# Design review: an antibody Fv against a VbhA family antitoxin

The target was a VbhA family antitoxin from Actinomycetes, possibly a single domain of the protein. The site lay in its N-terminal half, on acid-rich helices and neighbouring loops.

Target: MTGMQLEERWPDLFEGLDEGQRDRIIEACADNWHEGWEPNREDLAFLVMRVRGQITTQEYLHRILKRAGVDAVAAHV

Starting Fv: VH: QVQLQQSGAELVKPGASVKLSCKASGYDFTLYNMNWVRQRPEQGLEWIGWISPKNGETQYNEKFKGKATLTTDTSSSTAYMQLSRLTSEDSAVYFCARRGPGYGFAYWGQGTLVTVSA VL: DIVMTQSPATLSVTPGDRVSLSCRASQSIGMRFHWYQQKSHESPRLLIKYASTLESGIPSRFSGSGSGSDFTLSINSVEPEDVGVYYCQNYSRGGTTFGAGTKLELK

Modelled complex:
Amino acid sequence: MTGMQLEERWPDLFEGLDEGQRDRIIEACADNWHEGWEPNREDLAFLVMRVRGQITTQEYLHRILKRAGVDAVAAHV
Amino acid sequence: QVQLQQSGAELVKPGASVKLSCKASGYDFTLYNMNWVRQRPEQGLEWIGWISPKNGETQYNEKFKGKATLTTDTSSSTAYMQLSRLTSEDSAVYFCARRGPGYGFAYWGQGTLVTVSA
Amino acid sequence: DIVMTQSPATLSVTPGDRVSLSCRASQSIGMRFHWYQQKSHESPRLLIKYASTLESGIPSRFSGSGSGSDFTLSINSVEPEDVGVYYCQNYSRGGTTFGAGTKLELK
Repeated sequence: MTGMQLEERWPDLFEGLDEGQRDRIIEACADNWHEGWEPNREDLAFLVMRVRGQITTQEYLHRILKRAGVDAVAAHV
Repeated sequence: QVQLQQSGAELVKPGASVKLSCKASGYDFTLYNMNWVRQRPEQGLEWIGWISPKNGETQYNEKFKGKATLTTDTSSSTAYMQLSRLTSEDSAVYFCARRGPGYGFAYWGQGTLVTVSA
Repeated sequence: DIVMTQSPATLSVTPGDRVSLSCRASQSIGMRFHWYQQKSHESPRLLIKYASTLESGIPSRFSGSGSGSDFTLSINSVEPEDVGVYYCQNYSRGGTTFGAGTKLELK
């Protein structure tokens, strides 16, 4: 599977999330995918952590920028 | 297996109300909104609204505000739609539907026929 | 409100034909776009999600393309079992809109 089938590619990351949380994640990823970002598990896991409240927005942005070199994945979440 | 089982056909008089049910199984009912869709004879699909079983939040198509009322009973994993002040234009098949991965409505009930007749 | 415009309204085909069904959104919707098939007396069936992703269990003769506001469903080689009405959909939490449908029928 490729593309925006995030829930089918990594179902464990979405376990227990409600539809609103899933929508926030998927919408943010879709925006970045149109900008050239390739969906991957590690970036998605950080975004899921942010949506679950496990890390702050600033922590999330720091991890994403460090990993991708300044790519701001899902900055709009 | 995700299944949505809808209540049986209804024959009602103009001005009456009817309450349709959609019993869900095979998933955690609280995690997904339930959508309702109308299909009038020889016509296309019309989205009515959704309800969140988690917190009762709803969103309605403006056409159906005041006509349809969505509720849930989490203890029975059942979504309900009440249609009020029925007219012949409300005669239709009514579906419940749930999103699958990626937003598309992957799971549909079998539909409930409502016939409004004098 | 987003309006989904499908064309043609009816498409008459011969088994084996390659066919294309069109759906246009009144404004850009990105890839929040899905296709459904409804056979006579059945519930709708999800065919394609995210404009181009084939739903599990759907035959590979179906494909979707497009993004933004212009979308196409293609059937590589039509089979008699493909008769039915095809609907496009835009979905969001704020609401969803279906097109009016394209009826696919055999000549």

All structures and binding effects here were computed, and none was measured. Binder residues carry H: (heavy chain) or L: (light chain), and unprefixed residues belong to the target. Numbering is sequential along each chain. Each mutant was built on and compared with the template, the best design up to that point.

## 1. H:K54N

H:Lys54, in CDR-H2, packed against Asp18 and formed a salt bridge with it. For H:K54N, expected binding was on par with the template's, and the template was kept. The asparagine hydrogen-bonded to Asp18, suggesting that a neutral donor could stand in for the charge.

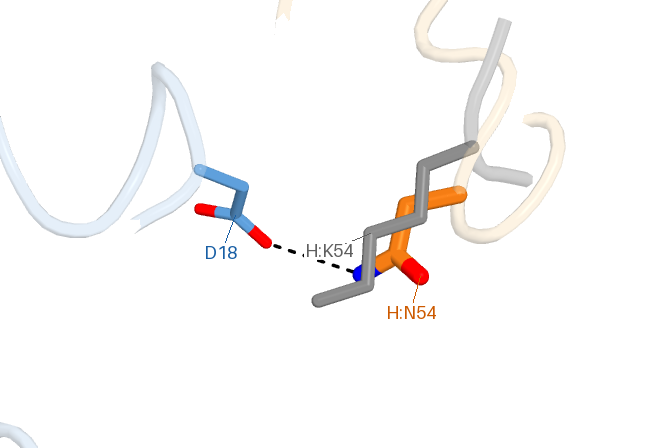
H:K54N beside Asp18, with the old side chain gray, the new one orange and target residues blue. The close-ups each come from a single predicted structure, whose polar contacts are dashed; some don't hold up in repeat predictions, and the text doesn't count them.

## 2. H:K54E

The same lysine, Asp18's salt-bridge partner, became glutamate. This mutant was predicted to bind far more weakly than the template, and it was dropped. No reliable complex emerged, probably because one carboxylate now faced another.

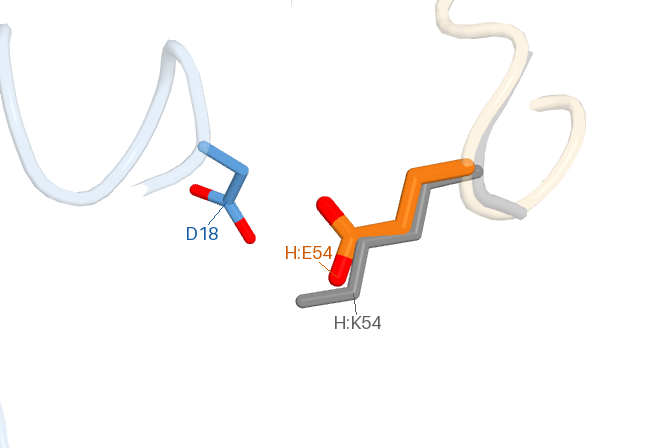
H:K54E near Asp18, overlaid on the template's pose.

## 3. H:P101Y + L:S52N + L:Y91R

H:Pro101 in CDR-H3 lay against Glu7 and Glu8, L:Ser52 in CDR-L2 had no stable contact, and L:Tyr91 in CDR-L3 hydrogen-bonded to Glu19. Together, the substitutions produced a predicted gain in binding, and this mutant became the template.

H:Tyr101 kept the proline's partners, L:Asn52 grazed Thr2 and Gly3, and L:Arg91 formed salt bridges with Glu19 and Asp23. H:Tyr103 also moved its hydrogen bond from Asp23 to Glu27. Added positive charge plausibly suited this acidic patch, though no substitution was tested alone.

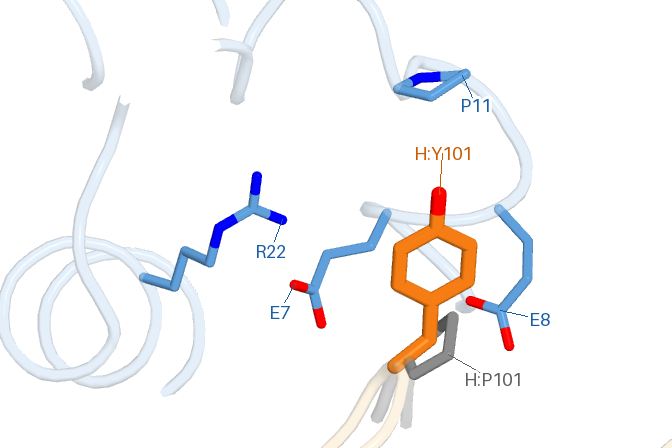
H:P101Y with Glu7, Glu8, Pro11 and Arg22.

## 4. H:Y32E + H:G102Y + L:R32Y

H:Tyr32 in CDR-H1 rested on Arg22, the H:Gly102 backbone hydrogen-bonded to Glu7, and L:Arg32 in CDR-L1 paired with Glu27. Given these substitutions, the model expected greatly diminished binding, so the template stood. The complex could not be placed with confidence. Crowding at the glycine or removal of the Glu27 salt bridge could have contributed.

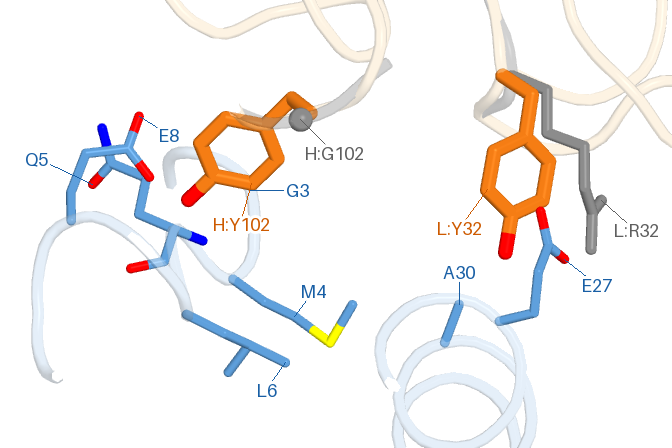
L:R32Y and H:G102Y overlaid on the template's pose, near Met4, Glu8 and Glu27.

## 5. H:Y103L

H:Tyr103, in CDR-H3, packed against Asp23 and Glu27 and hydrogen-bonded to the latter. With leucine there, the binder's predicted hold was weaker, and tyrosine stayed. Leucine touched Ile26 but neither acid. New Glu27 and Asp31 contacts from the light chain apparently did not make up for the lost polar group.

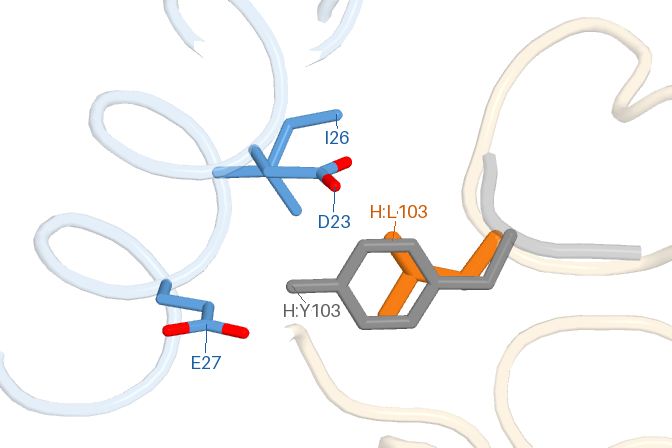
H:Y103L with Asp23, Ile26 and Glu27.

## 6. L:R91G

L:Arg91 bridged Glu19 and Asp23. The predicted consequence of L:R91G was a loss in binding, and the arginine was retained. Glycine made no lasting contact, and the H:Tyr103 hydrogen bond returned to Asp23. This single change supported a contribution from the arginine, probably through its salt bridges.

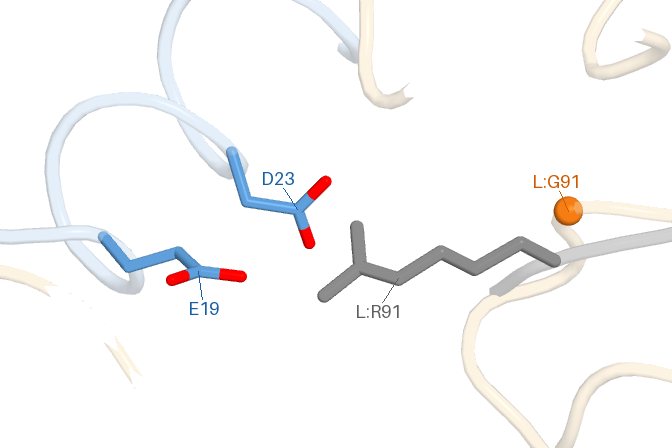
L:R91G with Glu19 and Asp23.

## 7. H:R99V + H:G102A + L:Y50F

H:Arg99 in CDR-H3 formed salt bridges with Glu7 and Asp23 and lay against Glu19 and the like-charged Arg22. H:Gly102 bonded to Glu7, while L:Tyr50 in CDR-L2 brushed Met4, Ile26 and Ala30. Expected binding was much weaker than the template's, and the mutant was set aside. It gave no dependable pose. Removing a charge shared by two acids was one likely cause, but the other changes could not be excluded.

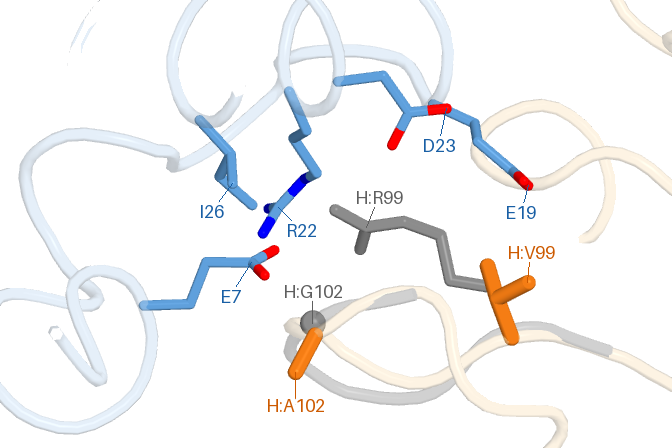
H:R99V and H:G102A overlaid on the template's pose, near Glu7, Glu19 and Asp23.

## 8. H:L31R + L:T53Q + L:R91K

H:Leu31 in CDR-H1 packed on Gly16 and Asp18 and shared a backbone hydrogen bond with Glu19. L:Thr53 in CDR-L2 touched Gln5, and L:Arg91 bridged Glu19 and Asp23. This mutant was expected to bind far less well, so it was not kept.

H:Arg31 preserved the backbone bond and added one to Gly16, but lost Asp18. L:Gln53 bonded to the Gln5 backbone. L:Lys91 only skimmed Glu19, hinting that lysine's charge could not replace arginine's longer reach and forked head.

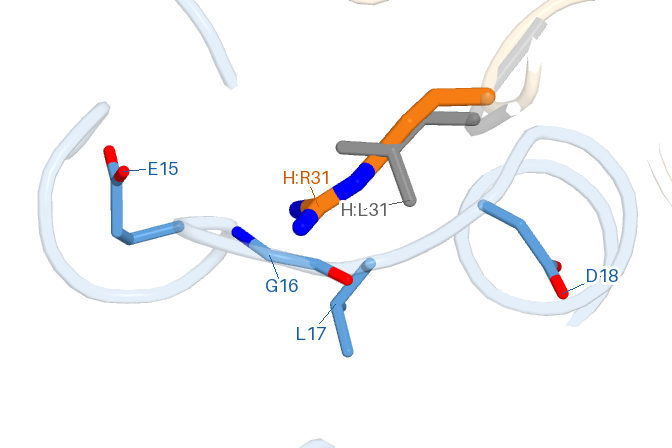
H:L31R with Gly16, Leu17 and Asp18.

## 9. H:K54H + L:Y50I + L:T53F

H:Lys54 paired with Asp18, L:Tyr50 lightly contacted Met4, Ile26 and Ala30, and L:Thr53 lay on Gln5. Introduced into the template, the substitutions produced a large predicted loss and were discarded. With no trustworthy pose, the contacts offered no explanation.

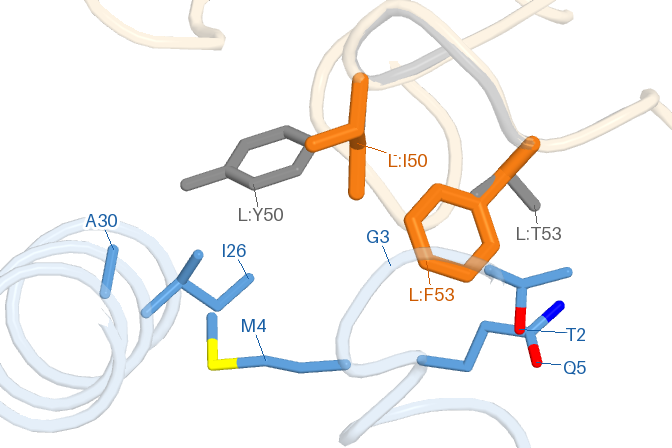
L:T53F and L:Y50I overlaid on the template's pose, near Met4, Gln5 and Ile26.

## 10. H:Y101Q

H:Tyr101 packed against Glu7 and Glu8. Given H:Y101Q, the model expected diminished binding, and the template was unchanged. Glutamine touched the same two residues, so the contacts did not explain the decline. A flexible side chain may have packed less well than a ring.

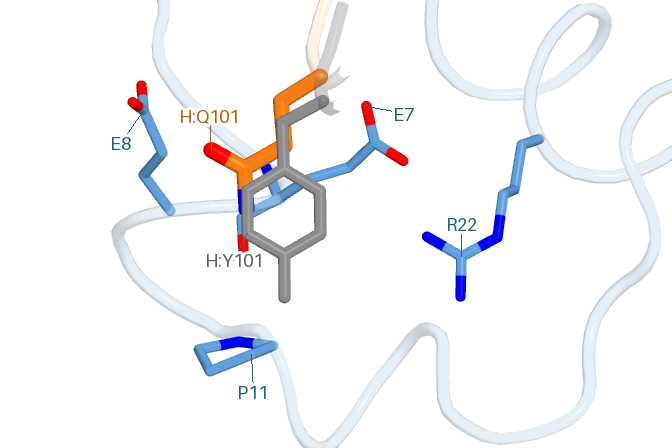
H:Y101Q with Glu7, Glu8, Pro11 and Arg22.

## 11. H:L31V + H:K54R + L:R91N

H:Leu31 contacted Gly16, Asp18 and the Glu19 backbone, H:Lys54 paired with Asp18, and L:Arg91 bridged Glu19 and Asp23. The mutant's modelled hold was far weaker, and it was dropped.

H:Val31 traded Asp18 for Leu17. H:Arg54 kept the salt bridge and added hydrogen bonds to Gln21 and the Gly16 backbone, but L:Asn91 had no consistent partner. Losing L:Arg91 probably contributed, as in mutant 6, though the three effects were not separated.

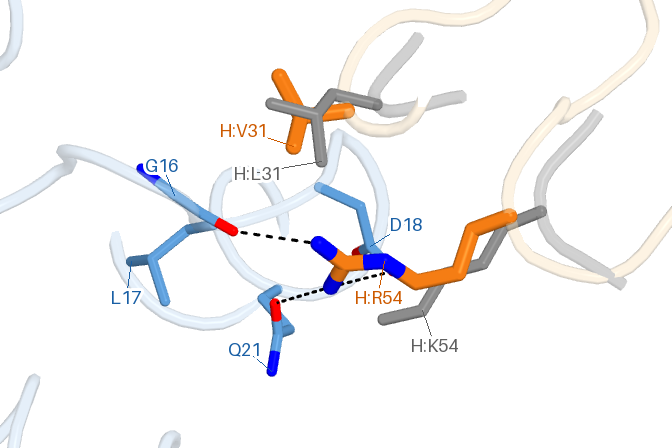
H:L31V and H:K54R with Gly16, Leu17, Asp18 and Gln21.

## 12. H:Y103R

H:Tyr103 lay against Asp23 and Glu27, hydrogen-bonding to Glu27. The predicted consequence of H:Y103R was a gain in binding, and it became the template. Arginine formed salt bridges with both acids, and L:Tyr50 picked up a hydrogen bond to Glu27. The two carboxylates sat one helical turn apart, an arrangement that probably suited a guanidinium group better than tyrosine or leucine.

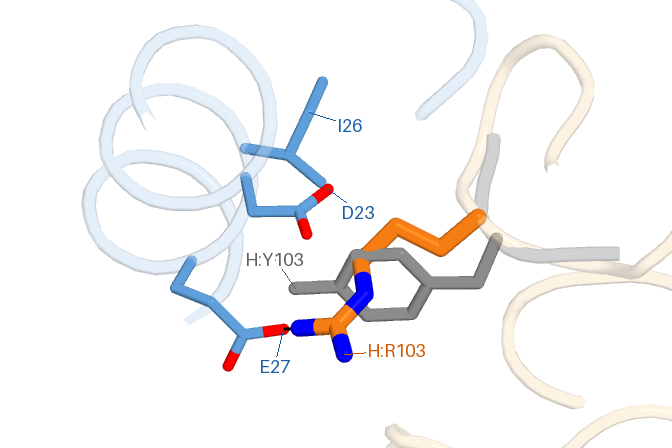
H:Y103R with Asp23, Ile26 and Glu27.

## 13. H:G100V + H:Y101F + H:G102Q

In CDR-H3, H:Gly100 grazed Glu7, H:Tyr101 packed on Glu7 and Glu8, and the H:Gly102 backbone bonded to Glu7. Expected binding was far below the template's, so none of these substitutions was kept. No convincing complex formed in the model. Replacing both glycines may have crowded the interface or prevented the loop's bend.

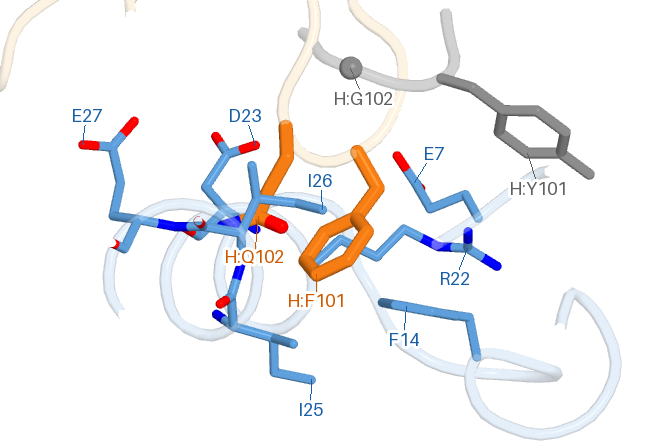
H:Y101F and H:G102Q overlaid on the template's pose, near Glu7, Arg22 and Ile26.

## 14. H:Y32W + H:N33D + L:Y50W

H:Tyr32 packed on and hydrogen-bonded to Arg22. H:Asn33 lay against Glu19 and bonded to it through the backbone. L:Tyr50 touched Ile26 and hydrogen-bonded to Glu27. This mutant was predicted to bind more strongly, and it became the template.

H:Trp32 stayed on Arg22, and L:Trp50 covered Met4 and Ile26. H:Asp33 kept the backbone bond despite bringing a like charge near Glu19. Elsewhere, H:Arg99 gained a salt bridge to Glu19, H:Tyr101 reached Pro11, and H:Arg103 met Ile26. The larger rings plausibly improved packing, though neither was tested alone.

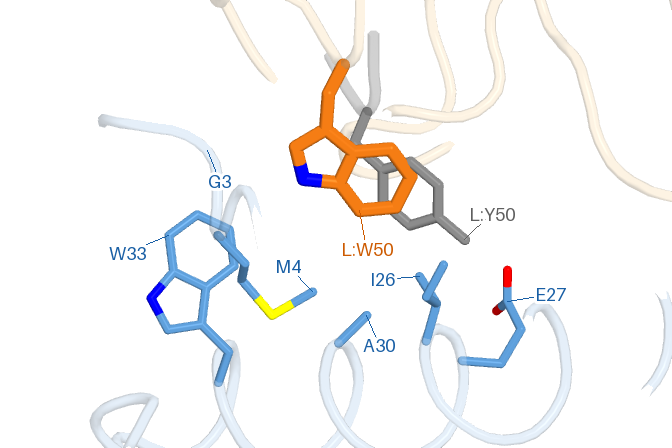
L:Y50W with Met4, Ile26, Glu27, Ala30 and Trp33.

## 15. H:L31R + H:R99K + H:G102L

H:Leu31 contacted Gly16, Asp18 and the Glu19 backbone. H:Arg99 bridged Glu7, Glu19 and Asp23, and H:Gly102 bonded to Glu7. The substitutions produced a large predicted loss, leaving the template in place. The pose was too uncertain to interpret. Lysine may have been unable to serve three acids, or leucine may not have fitted the glycine's space.

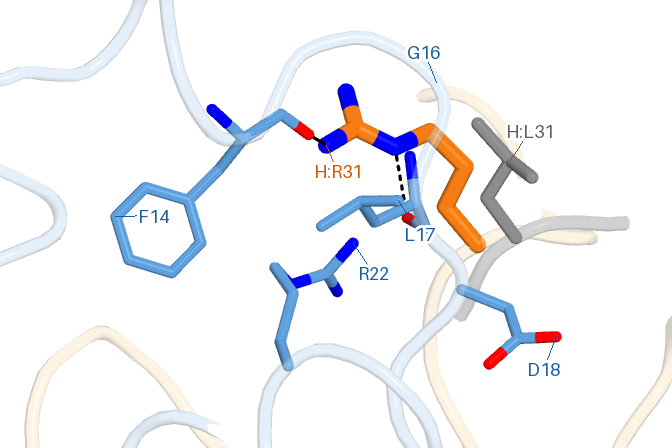
H:L31R overlaid on the template's pose, near Gly16, Asp18 and Arg22.

## 16. H:R103P

H:Arg103 paired with Asp23 and Glu27 and packed on Ile26. Given H:R103P, the model expected diminished binding, and arginine stayed. Proline made no sustained contact, and L:Asn52 lost its hydrogen bonds to the Met1 and Gly3 backbone. Like leucine, proline offered the acids nothing, and it may also have distorted the loop.

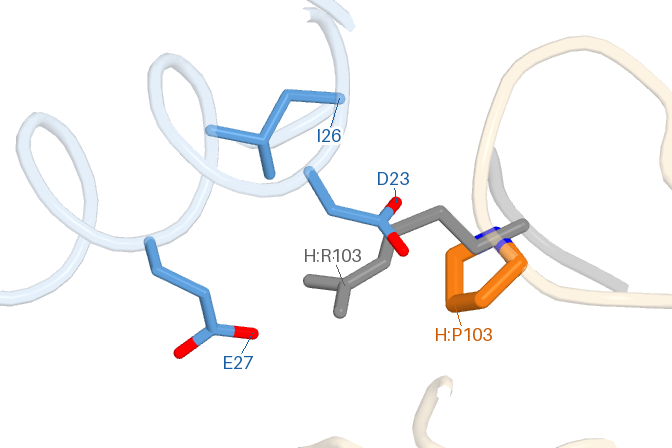
H:R103P with Asp23, Ile26 and Glu27.

## 17. H:D33N + H:Y101P + L:N52S

These substitutions restored three starting residues. H:Asp33 contacted Glu19, H:Tyr101 covered Glu7, Glu8 and Pro11, and L:Asn52 touched Thr2 and bonded to the Met1 and Gly3 backbone. The predicted hold was essentially unchanged, and the template was kept.

H:Asn33 retained the Glu19 contacts without the charge conflict, H:Pro101 touched only Glu8, and L:Ser52 lost contact. Unless opposing effects cancelled, the gains in mutants 3 and 14 probably owed more to L:Arg91 and the tryptophans.

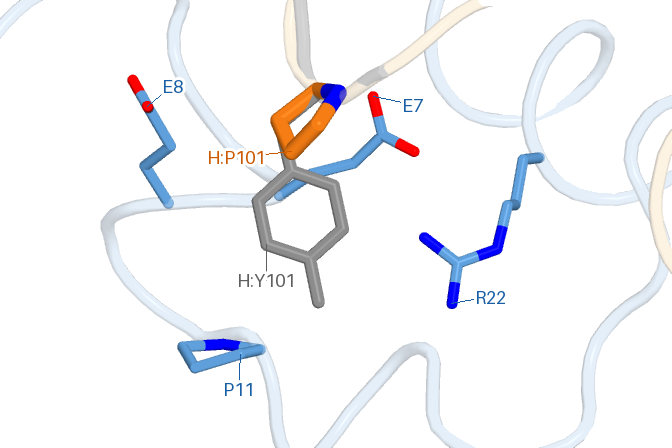
H:Y101P with Glu7, Glu8, Pro11 and Arg22.

## The final design

Mutant 14 was the best overall, carrying H:Y32W + H:N33D + H:P101Y + H:Y103R + L:Y50W + L:S52N + L:Y91R. Its interface was modelled with confidence, and its predicted binding was far stronger than the starting Fv's.

Final Fv: VH: QVQLQQSGAELVKPGASVKLSCKASGYDFTLWDMNWVRQRPEQGLEWIGWISPKNGETQYNEKFKGKATLTTDTSSSTAYMQLSRLTSEDSAVYFCARRGYGRGFAYWGQGTLVTVSA VL: DIVMTQSPATLSVTPGDRVSLSCRASQSIGMRFHWYQQKSHESPRLLIKWANTLESGIPSRFSGSGSGSDFTLSINSVEPEDVGVYYCQNRSRGGTTFGAGTKLELK

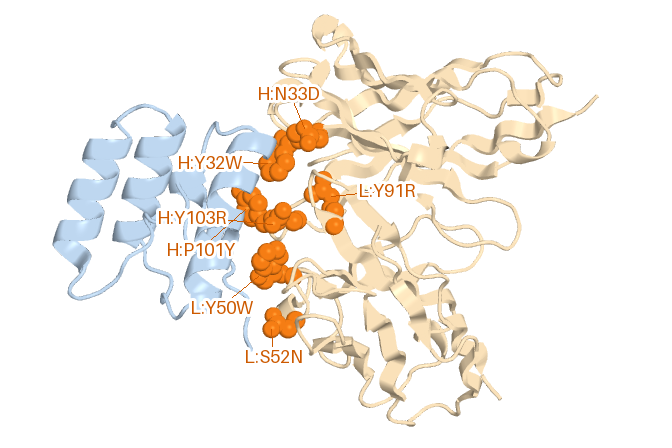
The final complex, with the target pale blue, the binder pale orange and side chains that differ from the start as orange spheres.

## What the predictions favored

Above all, the predictions favored arginines facing the target's acids. The evidence was clearest for H:Arg103, against Asp23 and Glu27, and L:Arg91, against Glu19. H:Arg99 spanned Glu7, Glu19 and Asp23, but was only replaced alongside other changes. L:Arg32, L:Lys49 and L:Arg93 completed the network at Glu27, Glu8 and Asp23, respectively. Asp18 accepted lysine or asparagine at H:54.

Around these charges, the best design placed tryptophans at H:32, on Arg22, and L:50, on Met4 and Ile26. H:101 did better with tyrosine than glutamine, while proline was tolerated in combination. H:Leu31 and H:Asp33 held Glu19 through backbone hydrogen bonds.

The predictions argued against an acid at H:54, nonpolar residues at H:103, and giving up the arginine at L:91, where even lysine lost the salt bridges. H:Gly102 was best left alone: every mutant that replaced it lacked a reliable pose, although each carried other substitutions too.